Client: How does a nanobody grip a site on magnesium-dependent phosphatase-1 that is mostly loops, with acidic side chains, arginines and a little nonpolar surface crowded together?

The target sequence is: MRRALMMSKPKFIVFDLDCTMWPWHLDMSDPPFRKARDGKIVDRLGHKVKGFPDVPQILKTLKSDGYIIGAASRTTELEAGHQLLDLLGWDEYISFREIYPGQKMTHFKALQKSTGIAFKDMLFFDDEYRNIRDVSKLGVTCFYCQDGMSNEVLKKGFALFSKNNS

The starting nanobody is: QVQLVESGGGLVQPGGSLRLSCAASGFTLSDYDNYWVRQAPGKGPEWLSHMSPDGGRTKYTDSVKGRFTISRDNAKNTLYLQMNSLKPDDTAVYYCVAIDFDGGGLKYWGQGTQVTVSS

Structure prediction before any mutation:
């Protein structure tokens, strides 16, 4: 009975961006992004970008519940990645960002340094298996979300974290 | 030496089809993210399609979704773009691009192949 009530929770939740938080690949865009007159976010060619349907609520709920949130992205579109987070209004939820090419273990070492949070206390979501494979070697709980973030994916990620830290 | 060489461009009537090929040498396409990009006269580049290194993920821009299909033959180290229901607006030089995200984001471009859609 008492063991079933001891649920481990992550201290730091990290999201990949492309195809994890939005259904788009930044390296296929034509930056800069801007907010159009109708309020939609577009690149220079008029391609529209927004997050997956559940993402705004996920970020709001996680912040409200006191979680620290980070982003880790390997895009070559560094400035556009930062700009898009700001235009979406996600800058108030995502407190730590590592956006640049390279192996994602590099991003996570930088995130550990900036937050002081141990890898075993991190939960990571990414749609690319190569990143799951590599980052999990650090001791981070990694959830492979092929179809991007949703409320269901979030629940499964937390369940995986609890299992790994039980 | 690293090379990407596109071929299969040409003149085609509206509603027609064309298949572009991109042969890679000096590196293995499946080690990198692969893209098709086009550039129409007087316009900036338009990134059309993406394939992940393992071939399991593909993406298309809205203007070509449902009409164009990216594929790859790893044994031949060749990327393809099948283009159906071609429109005059598809007239452009088409480029194959590979990006090495693990190696600092270096981009390799082919020389391009001309596609002209005209009656």
């Amino acid at each position: 009975m008492r063991r079933a009530l001891m649920m481990s929770k992550p201290k730091f939740i990290v999201f990949d961006l492309d195809c994890t938080m939005w259904p788009w690949h930044l390296d296929m865009s034509d930056p800069p992004f801007r907010k159009a007159r109708d309020g939609k976010i577009v690149d220079r060619l008029g391609h529209k970008v927004k997050g997956f349907p559940d993402v705004p609520q996920i970020l709001k709920t996680l912040k409200s519940d006191g979680y620290i949130i980070g982003a880790a992205s390997r895009t070559t579109e560094l400035e556009a990645g930062h700009q898009l987070l700001d235009l979406l209004g996600w800058d108030e939820y995502i407190s730590f960002r590592e956006i640049y090419p390279g192996q994602k273990m590099t991003h996570f070492k930088a995130l550990q340094k900036s937050t002081g949070i141990a890898f075993k206390d991190m939960l990571f979501f990414d749609d690319e298996y190569r990143n799951i494979r590599d980052v999990s070697k650090l001791g981070v709980t990694c959830f492979y979300c092929q179809d991007g973030m949703s409320n269901e994916v979030l629940k499964k990620g937390f369940a995986l974290f609890s299992k790994n830290n039980s | 030496q690293v090379q990407l060489v596109e071929s299969g461009g040409g003149l085609v009537q509206p509603g027609g089809s064309l298949r572009l090929s991109c042969a890679a040498s000096g590196f293995t396409l499946s080690d990198y993210d692969n893209y098709w990009v086009r550039q129409a006269p007087g316009k900036g580049p338009e990134w059309l399609s993406h394939m992940s290194p393992d071939g399991g993920r593909t993406k298309y821009t809205d203007s070509v979704k449902g009409r164009f299909t990216i594929s790859r033959d790893n044994a031949k180290n060749t990327l393809y773009l099948q283009m159906n229901s071609l429109k005059p607006d598809d007239t452009a030089v088409y480029y194959c691009v590979a990006i090495d995200f693990d190696g600092g984001g270096l981009k390799y471009w082919g020389q391009g192949t001309q596609v002209t859609v005209s009656s």

Consultant: It has to match neighboring charges of both signs while covering the nonpolar surface. Structures and outcomes here are computed, with each substitution's effect inferred from a model rather than measured. Numbering is sequential along each chain, not an antibody scheme.

Client: What do D33R in CDR1 and D102N in CDR3 do?

Consultant: Predicted binding is much weaker. Binder D33 and D102 form salt bridges with target R130 and R74, respectively. Removing both negative charges plausibly explains why the mutant has no reliable placement.

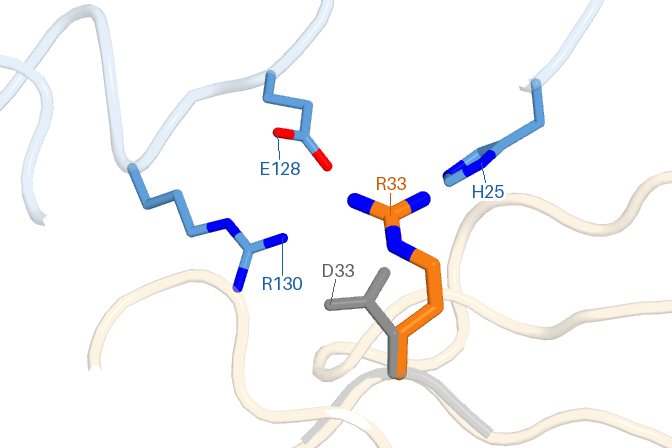
D33R near target E128 and R130, with the old side chain gray, the new orange and target residues blue. Dashes in these pictures mark polar contacts in a single prediction; the description keeps to bonds found in a majority of the models.

Client: And P53R in CDR2 with K107W in CDR3?

Consultant: That mutant is predicted to bind far worse, with no dependable pose. Binder P53 rests against target R130, where another arginine could be repelled. Binder K107 lies against target T76, where tryptophan may be too bulky.

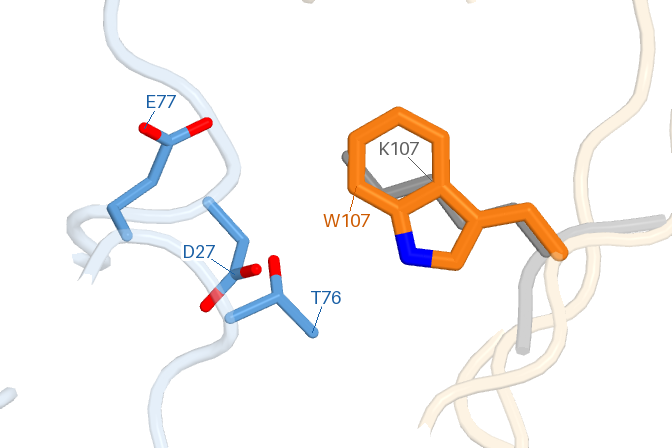
K107W on the earlier pose, near target D27, T76 and E77.

Client: What about R57Y in CDR2 with G104V in CDR3?

Consultant: The pair is computed to be unfavorable. Binder residue 57 loses its salt bridge and close fit with target D127, leaving a hydrogen bond, while residue 104 still only grazes target P101. The pose shifts: binder H50 leaves target H25 and M28, and binder K107 gains salt bridges with target D27 and E77, apparently without compensating.

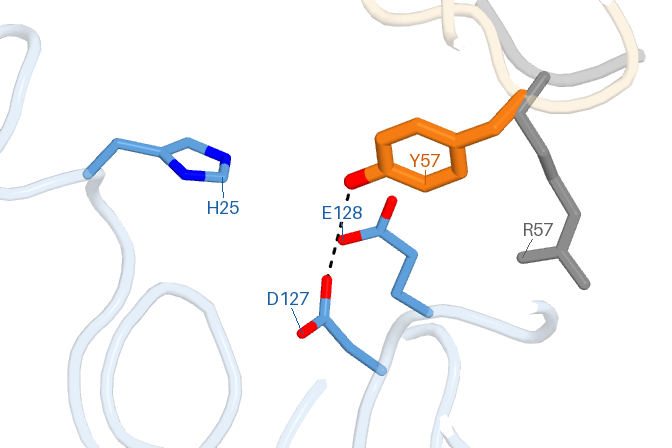
R57Y in the new pose, near target H25, D127 and E128.

Client: Suppose R57Y comes with D33L instead?

Consultant: This is predicted to destabilize the complex greatly, leaving its geometry uncertain. Neutral side chains cannot keep the salt bridges to target D127 and R130, a likely cost.

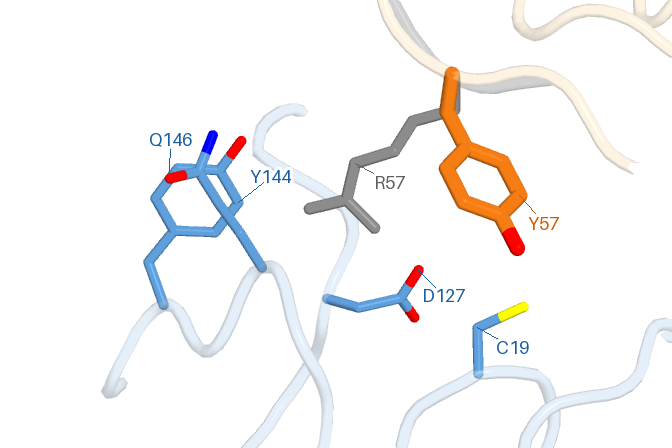
R57Y on the earlier pose, near target C19, D127 and Y144.

Client: How do I99S and D102N, both in CDR3, fare?

Consultant: Predicted binding is far weaker, and no trustworthy pose emerges. Binder I99 only brushes target T76, but may support its own loop. Asparagine keeps aspartate's shape without the charge that attracts target R74.

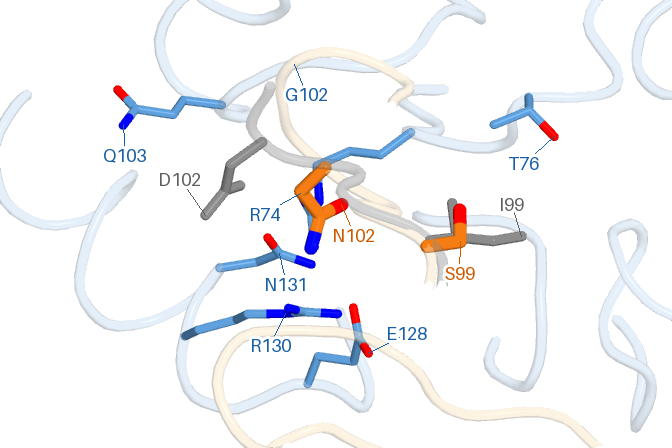
D102N and I99S on the earlier pose, near target R74, T76 and Q103.

Client: What follows from Y35N in CDR1 with K107E?

Consultant: They are computed to be highly unfavorable, with the placement unresolved. Asparagine offers less surface than the binder tyrosine lying against target H25 and M28, and glutamate could be repelled by target D27 and E77.

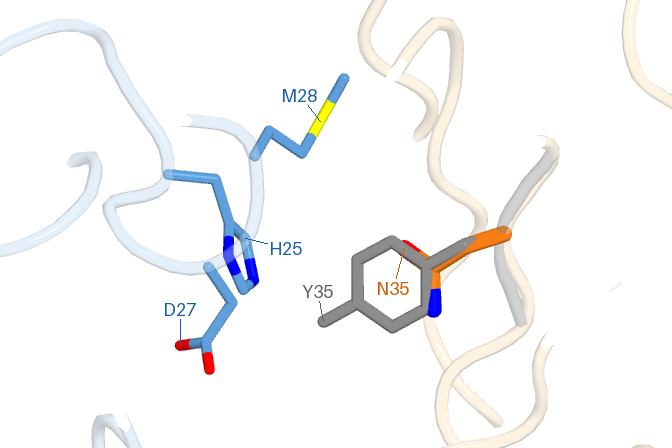
Y35N on the earlier pose, near target H25, D27 and M28.

Client: And I99V with D102E?

Consultant: This mutant is predicted to bind much worse and has no reliable pose. The charge survives, so the longer glutamate may meet target R74 poorly, or the smaller valine may alter the loop.

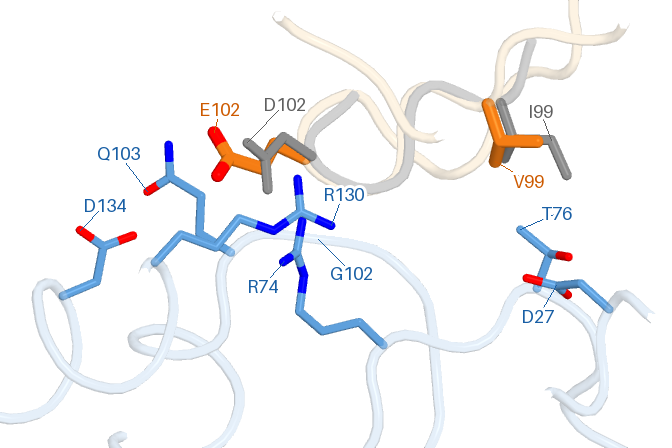
D102E and I99V, with target R74, T76 and Q103.

Client: What about I99E and G105K in CDR3?

Consultant: They are predicted to destabilize the complex severely, with no clear docking arrangement. Both original residues only skim target T76, and binder G105 also grazes target P101. Such light contacts don't explain the loss, though the loop's shape may change.

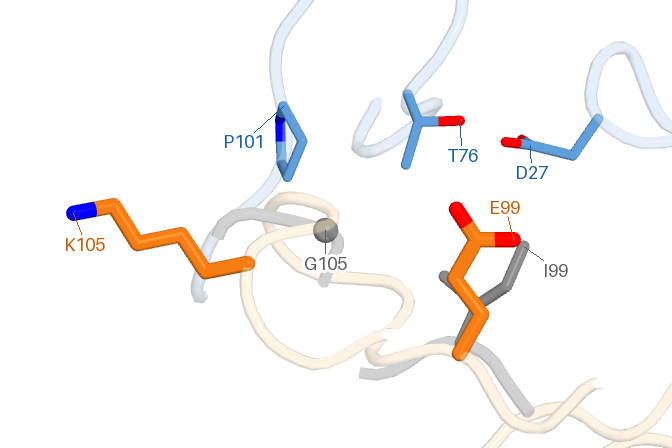
I99E and G105K on the earlier pose, near target D27, T76 and P101.

Client: How does Y35H with R57Y compare?

Consultant: Predicted binding is stronger, making this the best design so far. Binder H35 keeps contact with target M28 but not H25. Binder Y57 gives up the salt bridge, yet hydrogen-bonds to target D127's side chain and backbone and lies against D127 and E128.

The pose shifts, bringing binder framework residues V37, G44 and P45 to target M28, H47 and D30, respectively. Binder H50 leaves target H25 and M28, and binder D102 leaves target Q103. Since earlier R57Y mutants fare worse, the benefit may depend on the pairing.

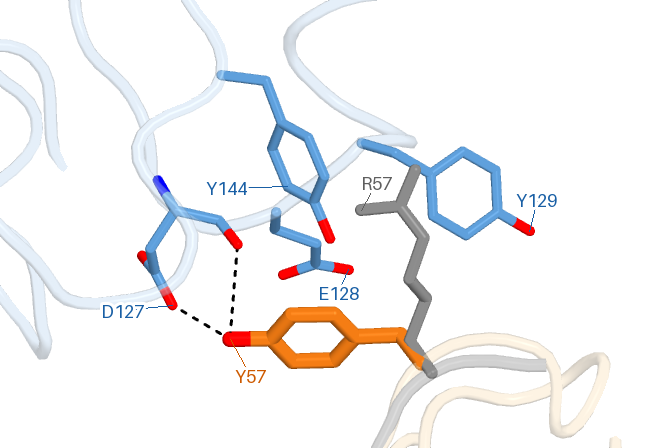
R57Y in the new pose, near target D127, E128 and Y129.

Client: With both carried forward, what do G104S and G105I in CDR3 do?

Consultant: The mutant is predicted to bind far worse, with no settled placement. Binder G104 has no consistent target contact, and G105 only brushes target T76 and P101. The loop may need glycine's flexibility or small size.

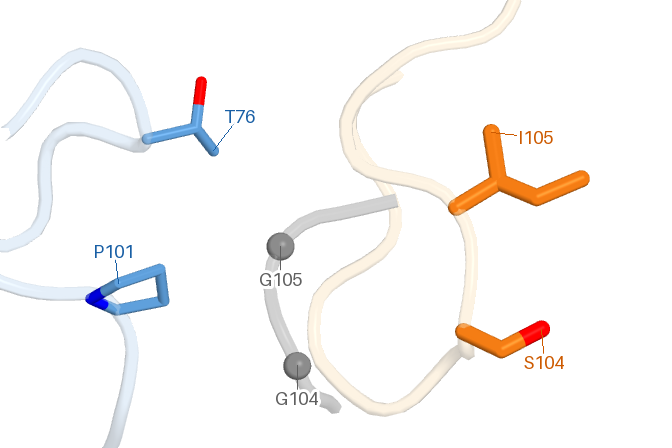
G105I and G104S on the earlier pose, near target T76 and P101.

Client: And D33E with D102G?

Consultant: Predicted binding is weaker. Binder E33 loses the salt bridge to target R130 while staying near the like-charged E128, and glycine cannot pair with target R74. Binder W47 also leaves target C19. New hydrogen bonds, from binder H50 to target E128 and binder F101 to target R74, apparently fall short.

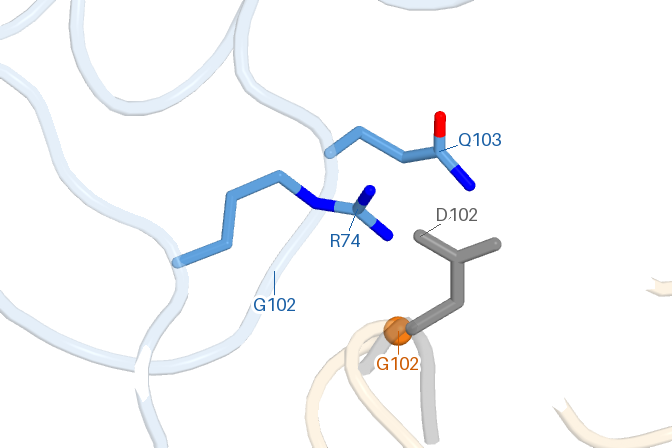
D102G, with target R74, G102 and Q103.

Client: What about D33N with V97A in CDR3?

Consultant: These are computed to be very unfavorable, leaving the pose in doubt. Asparagine lacks the charge for target R130, and alanine probably covers target M28 less well than valine.

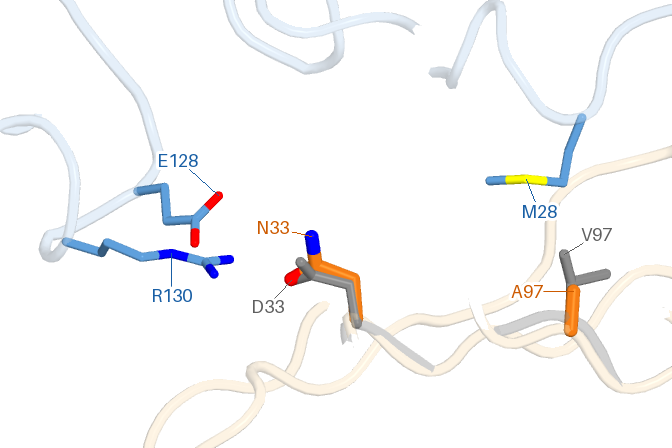
D33N and V97A on the earlier pose, near target M28, E128 and R130.

Client: Suppose Y57R restores the arginine, alongside D102S?

Consultant: The complex is predicted to be greatly destabilized, without a dependable pose. Serine forfeits the salt bridge to target R74, and arginine may not reproduce tyrosine's fit against target D127 and E128.

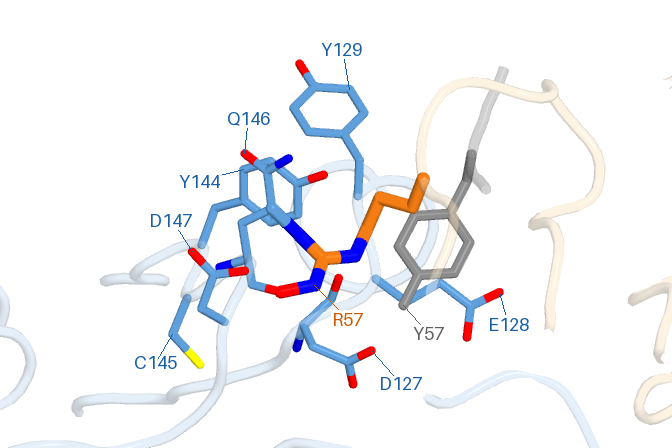
Y57R, with target D127, E128 and Y144.

Client: And Y57R with D33E?

Consultant: Predicted binding is much weaker, and the placement is uncertain. Tyrosine's contacts with target D127 and E128 are at stake, and glutamate may again miss target R130.

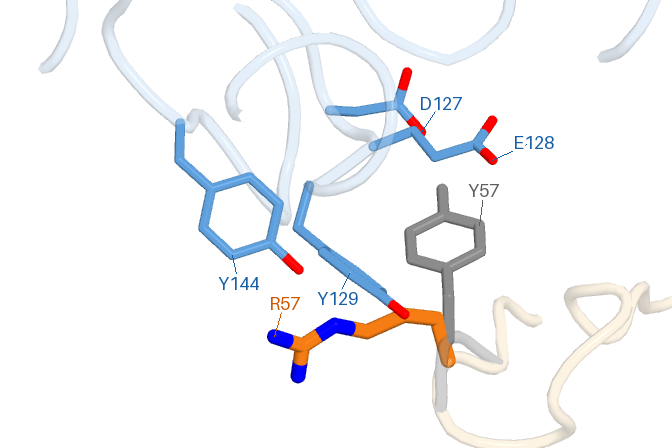
Y57R on the earlier pose, near target D127, E128 and Y129.

Client: What do D100N and F101L in CDR3 do?

Consultant: This mutant is predicted to bind better and becomes the best design so far. Binder residue 100 has no consistent target contact before or after. Leucine drops phenylalanine's contacts with target D27, T75 and T76, but stays against R74 and keeps the backbone hydrogen bond to target G102. Binder H35 now reaches target H25. A smaller side chain or one less negative charge may ease the fit, but their effects cannot be separated.

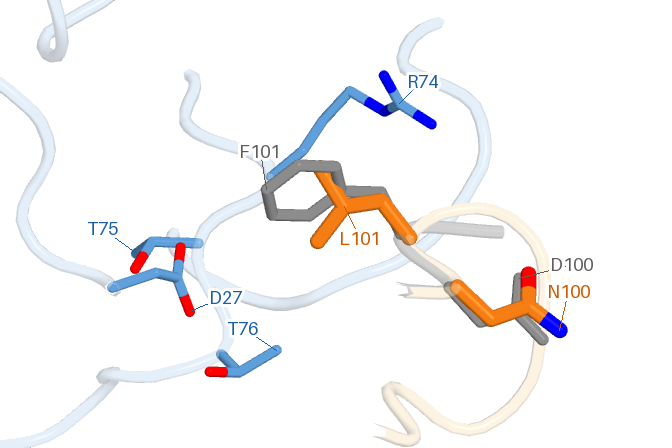
F101L and D100N, with target D27, R74, T75 and T76.

Client: Which design is best overall?

Consultant: The one carrying Y35H, R57Y, D100N and F101L. It has a confidently modelled interface and is predicted to bind far better than the start.

Its sequence is: QVQLVESGGGLVQPGGSLRLSCAASGFTLSDYDNHWVRQAPGKGPEWLSHMSPDGGYTKYTDSVKGRFTISRDNAKNTLYLQMNSLKPDDTAVYYCVAINLDGGGLKYWGQGTQVTVSS

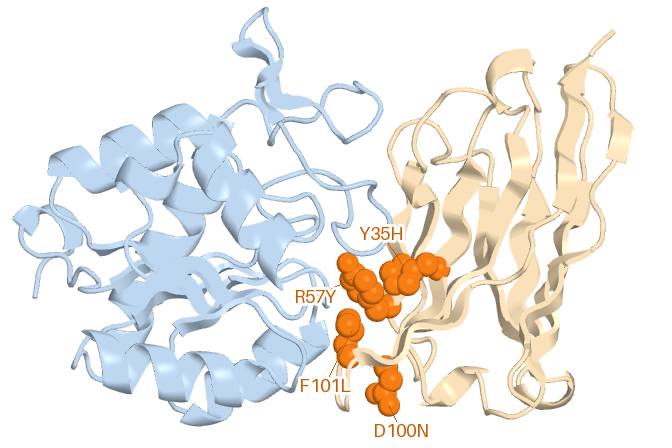
The final complex, with the target pale blue, the binder pale orange and changed side chains as orange spheres.

Client: So what does this target want?

Consultant: The predictions favor aspartates at binder positions 33 and 102, facing target R130 and R74. They favor histidine at 35 together with tyrosine at 57, meeting target H25 and M28, and D127 and E128, respectively. Leucine at 101, paired with asparagine at 100, suits the surface by target R74.

In the final model, binder V37, W47 and I99 also cover target M28. Binder K59, K65 and K107 supply positive charge, to target D127, to D147, and to D27 and E77, respectively.

The predictions argue against replacing either aspartate, even with glutamate, and against changing binder P53, V97, I99, K107 or the glycines at 104 and 105. Every substitution comes with a partner, however, so each individual preference remains an inference.